# Mutating a minibinder against Imm1

Our target is the immunity protein Imm1 from Clostridium.

Target sequence: MDFSSLVLMEVDPKDKKFLRELGSYEVSQGAEYITKFYCDGSDIFINFQTDRDVEDWEYSAIFYVFSKEAFANNGYKIEDKDDEYNPSWIVSFPYTEDREEIQKNLDLIGEIIESSLKDAYKEILGKEEEYK

Starting binder sequence: NPEVDAEIEVQIKRYFMKEGLGGRLDEFKDEIAEKLMKIIYKMSKEQQQELLIFFQNMASDPSVTEDEKIIYETKAEVLFYLIMKLVADYLAKQ

Co-folded model of the target and the binder:
Amino acid sequence: MDFSSLVLMEVDPKDKKFLRELGSYEVSQGAEYITKFYCDGSDIFINFQTDRDVEDWEYSAIFYVFSKEAFANNGYKIEDKDDEYNPSWIVSFPYTEDREEIQKNLDLIGEIIESSLKDAYKEILGKEEEYK
Amino acid sequence: NPEVDAEIEVQIKRYFMKEGLGGRLDEFKDEIAEKLMKIIYKMSKEQQQELLIFFQNMASDPSVTEDEKIIYETKAEVLFYLIMKLVADYLAKQ
Repeated sequence: MDFSSLVLMEVDPKDKKFLRELGSYEVSQGAEYITKFYCDGSDIFINFQTDRDVEDWEYSAIFYVFSKEAFANNGYKIEDKDDEYNPSWIVSFPYTEDREEIQKNLDLIGEIIESSLKDAYKEILGKEEEYK
Repeated sequence: NPEVDAEIEVQIKRYFMKEGLGGRLDEFKDEIAEKLMKIIYKMSKEQQQELLIFFQNMASDPSVTEDEKIIYETKAEVLFYLIMKLVADYLAKQ
């Protein structure tokens, strides 16, 4: 499996406009789910979503079953982002200038993203009639 | 030129399949992403950043219509994603 790299994008906290690139980080697990990786000066944010288009019934089902516990147990904040075409979330943690700490958090968050979404996909199997 | 265009279109399709992009973007964002990929793979990182800043500035320009604002916001969102994922580097390796 080839490693992916993601660029940490710094944005203005007031208008979210791009300011500069803060550096590149490697990620292998969960990279395909990540749609944004950015810093507003205080916190780092990772937006992620399902890795495929979902059916209308799946949208509600996935949001309902998705567990946030692993994020919270590791000290990360997580919120639903329910204004996208597919189920989406935003994870955040404080920004530090310690590149190794950011890399460690990105690796762990990617791992949690992958396992949490795969668990959600398994949980909704056979439940179409419940969410129609 | 036609052979290069065909090869880059194949690599764009592979990128969509590999990253699941076609399964995450609506049809409008997919069209914008394809067009931007054809442009940015020849651009330097500085040129890509300047284009992103341009789209963001146009989206907030008081002279643009609401429809134009939505188009520029979407272009900025998609380009932000493509820069963050280093897509130009990926395409240039092909």

Every structure and outcome here is a computer prediction, and none comes from the bench.

## G23Y and D26N

The G23Y, D26N variant is predicted to bind the target about as well as the starting design, our template. In binder helix 2, Tyr23 rests against target Arg52 and keeps the backbone hydrogen bond to target Asn86, but loses the one Gly23 makes to target Asp53. Binder Asp26 only grazes target Tyr85, and Asn26 has no lasting partner. It looks like an even trade, and the template stays.

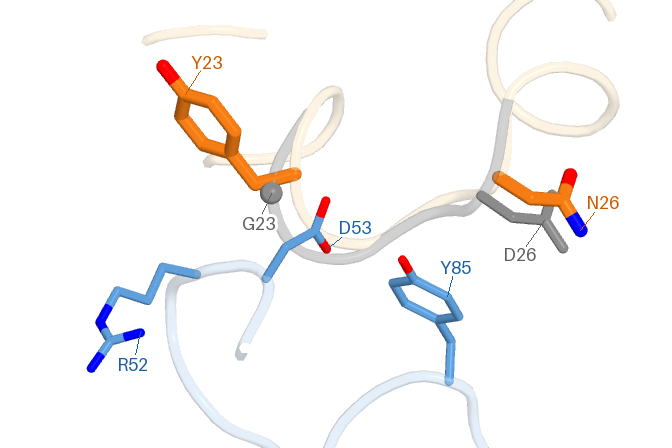
G23Y and D26N near target Arg52, Asp53 and Tyr85, with old side chains gray, new ones orange and target residues blue. Only one of the repeated predictions is pictured each time, with dashes for its possible hydrogen bonds; the discussion ignores those that don't recur across predictions.

## Q56L, E77D and Y81E

For this variant, predicted affinity falls far below the template's. In the template, Gln56 hydrogen-bonds to the backbone of target Phe18, Glu77 sits near target Glu84, and Tyr81 lies against target Thr35. The variant cannot be placed reliably, so we can only infer causes: leucine's side chain cannot hydrogen-bond, and Glu81 puts a charge where a ring packs.

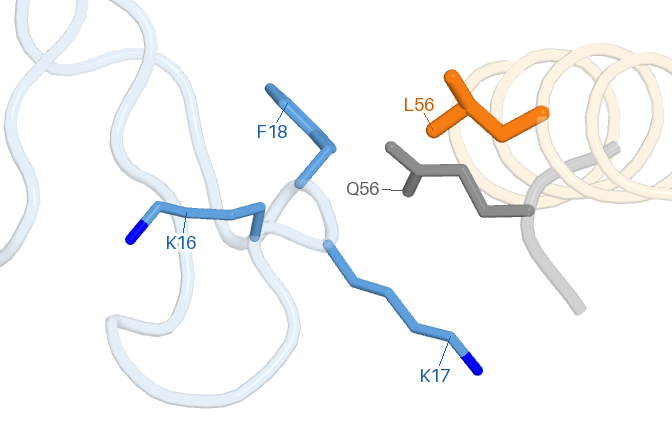
Q56L laid onto the template's pose, beside target Lys16, Lys17 and Phe18.

## R24L, M84V and K85Y

We make R24L, M84V and K85Y, and the computed outcome for binding is a steep decline. Template Arg24 touches target Asp51. In binder helix 4, Met84 nestles among target Leu6, Met9 and Thr35 to Phe37, while Lys85 bonds to the backbone of target Ala31 and Ile34. No trustworthy arrangement emerges for the variant, and we cannot single out a culprit.

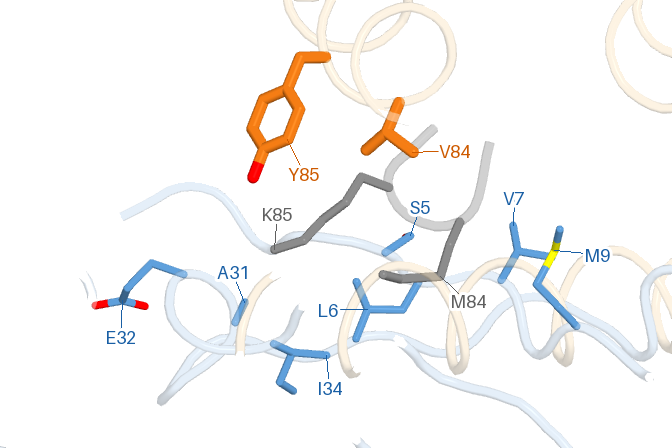
M84V and K85Y laid onto the template's pose, near target Leu6, Met9, Ala31 and Ile34.

## Q49Y

If we engineer in Q49Y, the target is expected to find the binder a tighter partner. In binder helix 3, Gln49 touches target Phe18 and hydrogen-bonds to target Glu21. Tyrosine does the same and also reaches target Met9. Its ring probably suits this greasy patch while its hydroxyl serves the acid. We carry Q49Y forward.

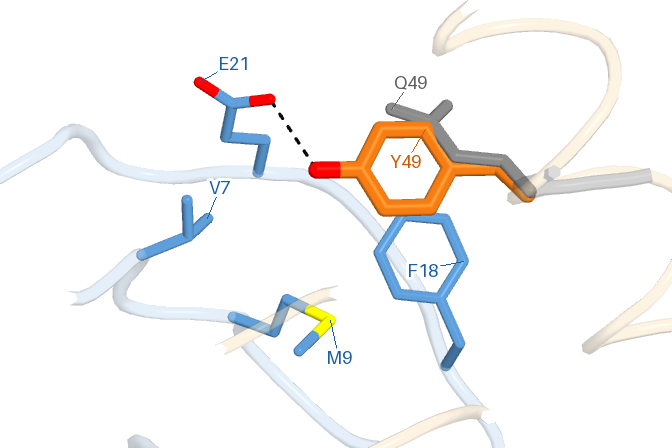
Q49Y with target Val7, Met9, Phe18 and Glu21.

## K29R and L52A

We examine binding for K29R with L52A, and the prediction is a loss relative to the template. Binder Lys29 forms a salt bridge with target Glu84, which arginine fails to keep. Binder Leu52 leans on target Phe18, which alanine seems too short to reach. The binder also shifts, and either mutation could be responsible.

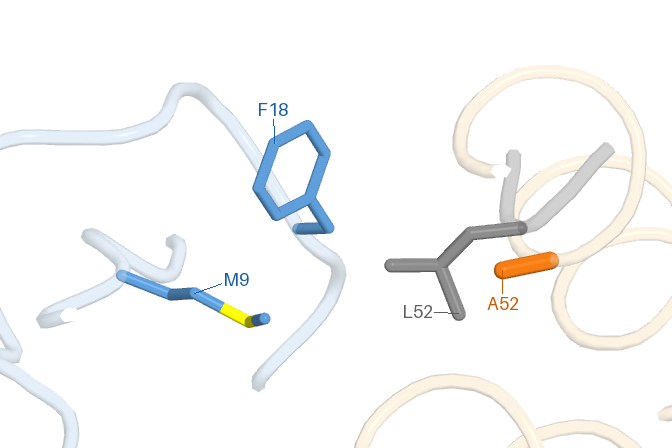
L52A beside target Met9 and Phe18.

## L52A and Q56E

The L52A, Q56E variant is modelled as binding far worse. Again we shorten binder Leu52, and now we also replace Gln56, which touches target Lys17 and bonds to the backbone of target Phe18. Charged glutamate cannot donate a hydrogen bond as glutamine can. That may matter, but we have no dependable structure to check.

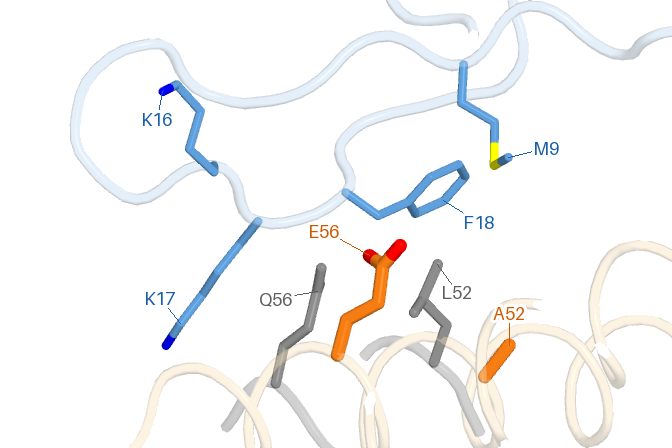
Q56E and L52A laid onto the template's pose, with target Met9, Lys16, Lys17 and Phe18.

## V4I, Y15F and N57D

With V4I, Y15F and N57D, predicted affinity rises. Binder Asp57 turns asparagine's hydrogen bond with target Lys17 into a salt bridge. In binder helix 1, Ile4 reaches target Met1, which valine does not, while position 15 stays without a steady contact. That helix engages further: its Glu7 meets target Met1, and its Lys13 and Arg14 pair with target Asp53. We cannot divide the credit, and all three mutations join the template.

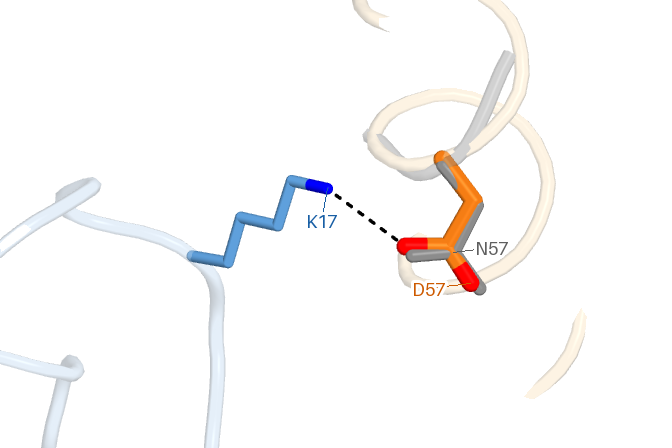
N57D beside target Lys17.

## M84T

We make M84T alone, and the computed outcome for binding is essentially no change. Binder Thr84 gives up methionine's packing with target Leu6, Met9, Thr35 and Phe37, but still touches target Lys36 and keeps the backbone-to-backbone bond with target Val7. Perhaps that bond matters more than side-chain bulk. The template keeps Met84.

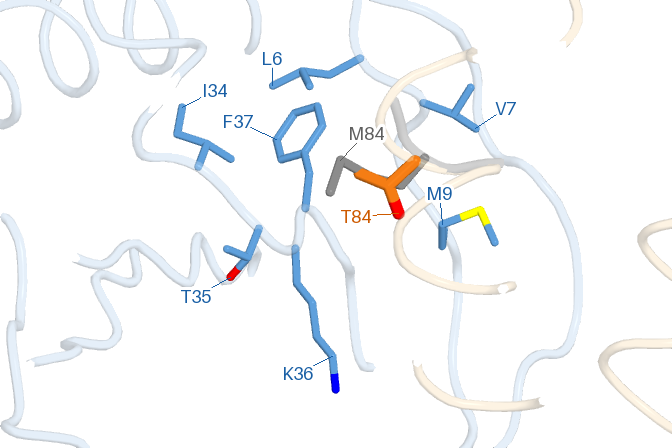
M84T among target Leu6, Val7, Met9 and Ile34 to Phe37.

## Y49N and K85F

Put in Y49N and K85F, and the target is expected to find a much looser partner. Binder Asn49 retains tyrosine's contacts with target Phe18 and Glu21. Binder Phe85 still touches target Phe3 and Leu6, but its ring cannot make lysine's bonds to the backbone of target Ala31 and Ile34. That is a plausible cost, although binder helix 1 also loses contacts.

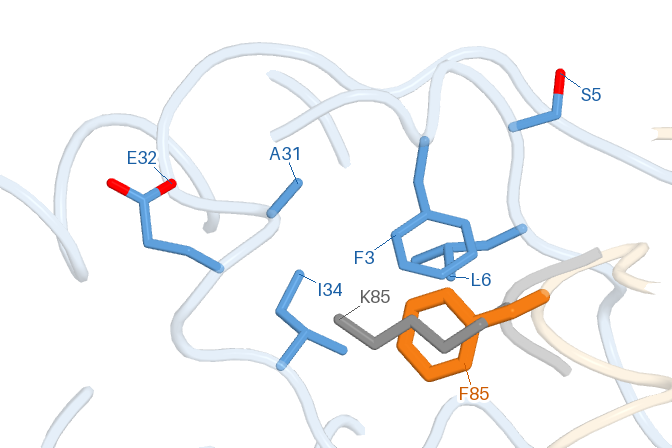
K85F near target Phe3, Leu6, Ala31 and Ile34.

## I4V and M37K

Turning to binding for I4V with M37K, we see a predicted loss against the template. Back at valine, binder position 4 lets go of target Met1. So does binder Glu7, and the salt bridges to target Asp53 vanish. Binder position 37 has no steady contact as methionine or lysine, but could act indirectly through the fold.

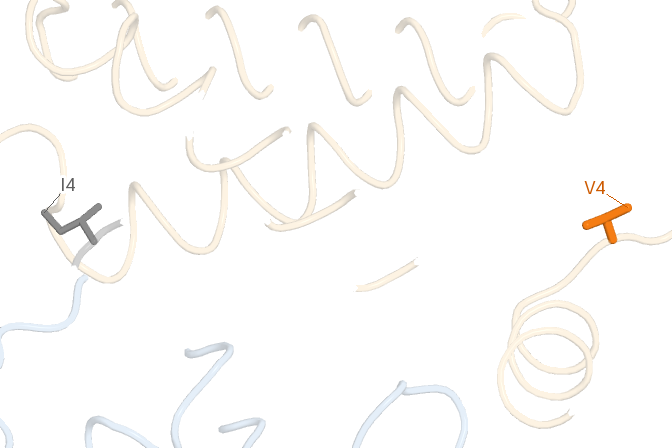
I4V, with the old binder laid onto the new pose and no target residue close enough to draw.

## I53Q and L86N

The I53Q, L86N variant is predicted to bind better. Binder Gln53 keeps isoleucine's contact with target Phe18 and adds hydrogen bonds to the backbone of target Phe18 and Leu19. In the binder loop, Asn86 trades some of leucine's packing for a hydrogen bond to target Ser5, still touching target Val7. Amides apparently suit the polar groups along these strands. Binder Asp89 and Tyr90 also pick up target Ser5 and Asp2, respectively. Both mutations enter the template.

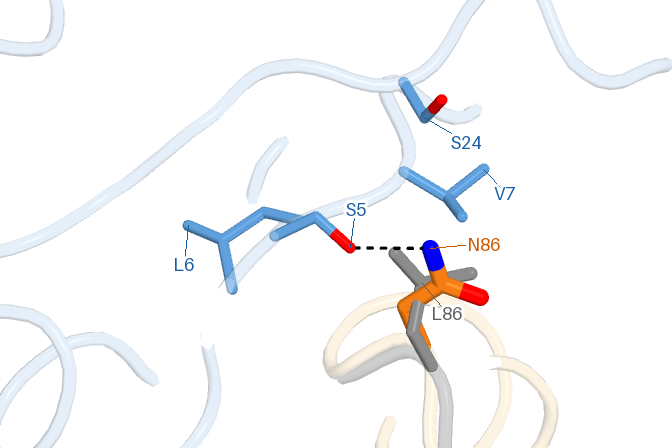
L86N with target Ser5, Leu6, Val7 and Ser24.

## K75Q

For K75Q, computed affinity falls sharply. Neither lysine nor glutamine at this spot in binder helix 4 holds a steady target contact. Yet the binder moves, and its helix 1 loses contacts with target Met1 and Asp53. The local contacts do not explain why.

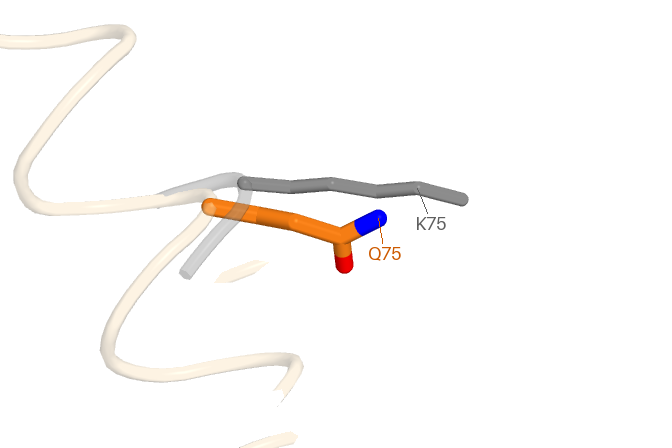
K75Q, with no target residue near enough to draw.

## Y49K, S60D and M84T

We introduce Y49K, S60D and M84T, and modelled binding is about unchanged. Salt bridges replace hydrogen bonds, linking binder Lys49 to target Glu21 and binder Asp60 to target Lys17. Binder Thr84 again packs less but holds the backbone of target Val7. Gains and losses may cancel, or each may be small. The template stays.

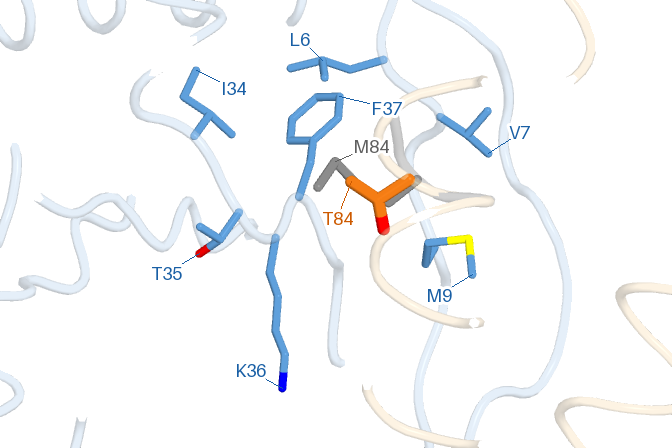
M84T beside target Leu6, Val7, Met9, Lys36 and Phe37.

## R14K and K85M

If we build in R14K and K85M, the target is predicted to find a far looser partner. Binder Lys14 keeps the charge but loses arginine's hold on target Asp53 and Tyr85. Binder Met85 lies against target Phe3 and Leu6, without lysine's bonds to the target backbone. The binder shifts, and either loss could contribute.

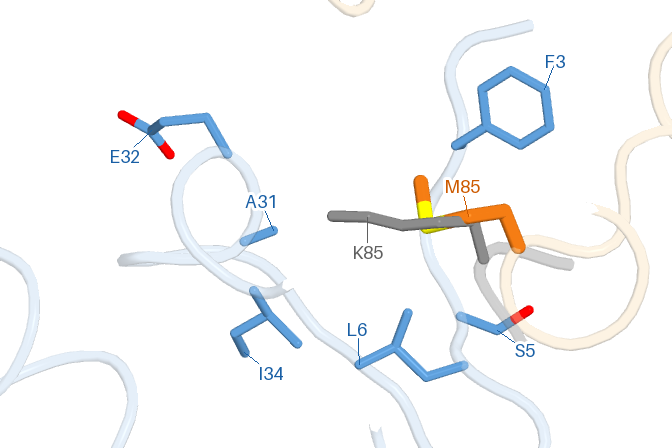
K85M near target Phe3, Leu6, Ala31 and Ile34.

## R14V, L52G and Q53K

We look at binding for R14V, L52G and Q53K, and the computed result is a large loss. Binder Val14 drops target Asp53 and Tyr85, Gly52 has no side chain to offer target Phe18, and Lys53 touches that ring without glutamine's bonds to the target backbone. The binder settles differently, plausibly because several supports go at once.

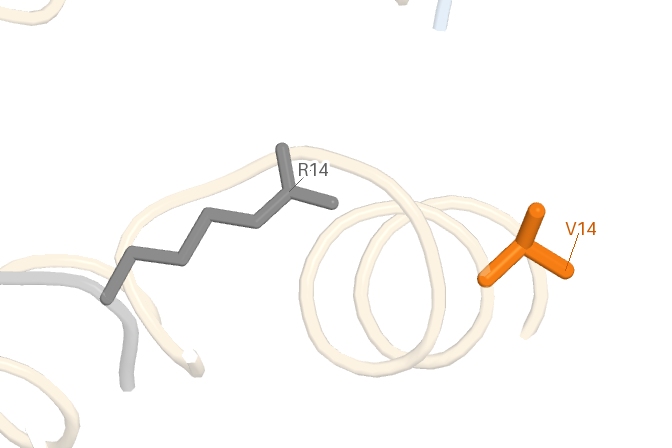
R14V, with the old binder laid onto the new pose and no target residue within drawing range.

## Y49Q, Q56W and Y90N

This variant is predicted to bind much worse. Binder Gln49 keeps tyrosine's partners, target Phe18 and Glu21. Binder Trp56 still touches target Lys17 but loses the bond to the backbone of target Phe18, and binder Asn90 keeps target Met1 but not Asp2. The binder changes position, perhaps to accommodate tryptophan's bulk, though this step cannot isolate that.

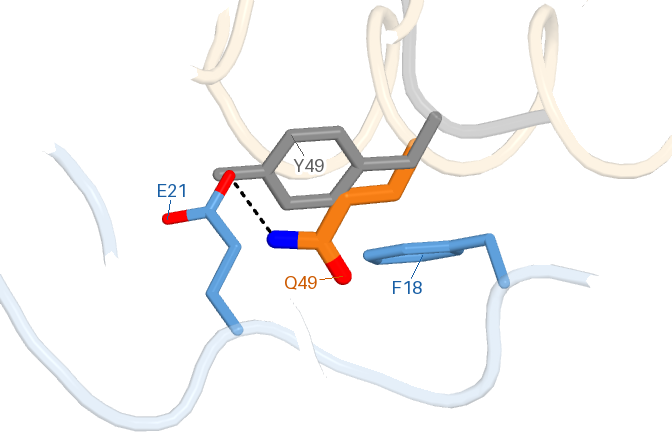
Y49Q beside target Phe18 and Glu21.

## Y90H

For Y90H, expected affinity stays about level. In binder helix 5, the smaller ring keeps target Met1 and releases target Asp2, while binder Asp89 loses its bond to target Ser5. Those contacts seem dispensable here. The template keeps Tyr90.

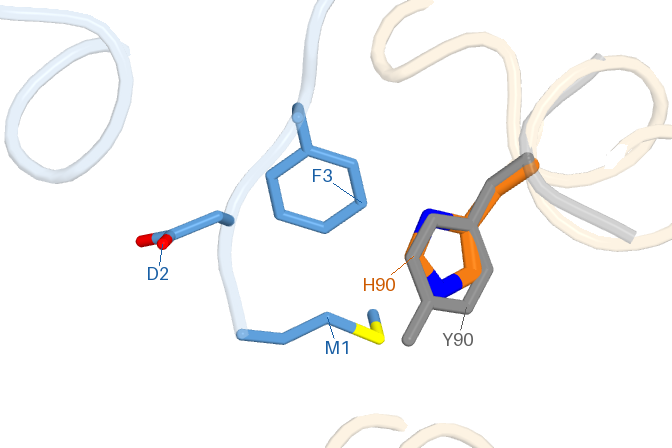
Y90H with target Met1, Asp2 and Phe3.

## V4I, Y15F, Q49Y, I53Q, N57D and L86N together

Our best design carries these six mutations. It is predicted to bind far better than the start, with a confidently modelled interface.

Final binder sequence: NPEIDAEIEVQIKRFFMKEGLGGRLDEFKDEIAEKLMKIIYKMSKEQQYELLQFFQDMASDPSVTEDEKIIYETKAEVLFYLIMKNVADYLAKQ

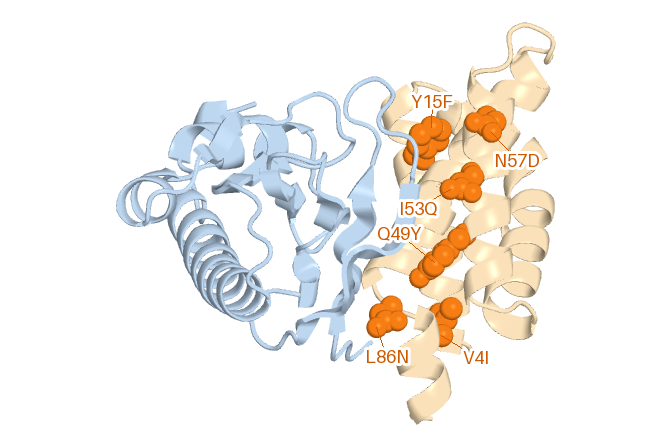
The whole final complex, with the target pale blue, the binder pale orange and side chains that differ from the start as orange spheres.

So what does Imm1 want? Along binder helix 3, the predictions favor packing around target Phe18, from Tyr49 and Leu52, with Gln53 and Gln56 bonding to the target backbone. They favor complementary charges on either side: binder Lys45 for target Glu21, and binder Asp57 for target Lys17.

Further along, they favor binder Phe80 and Ile83 against target Met9, a backbone bond from position 84 to target Val7, Lys85 donating to the backbone of target Ala31 and Ile34, and Asn86 bonding to target Ser5. Binder helix 1 contributes by touching target Met1 and offering Lys13 and Arg14 to target Asp53. In the binder, Thr84 and His90 are tolerated, as is Lys49 in the combination tried.

The predictions argue against shrinking binder Leu52 or replacing its Arg14, Gln56 or Lys85, though that evidence comes from combined mutations. They also disfavor K75Q on its own, so a residue with no steady target contact is not automatically free to change.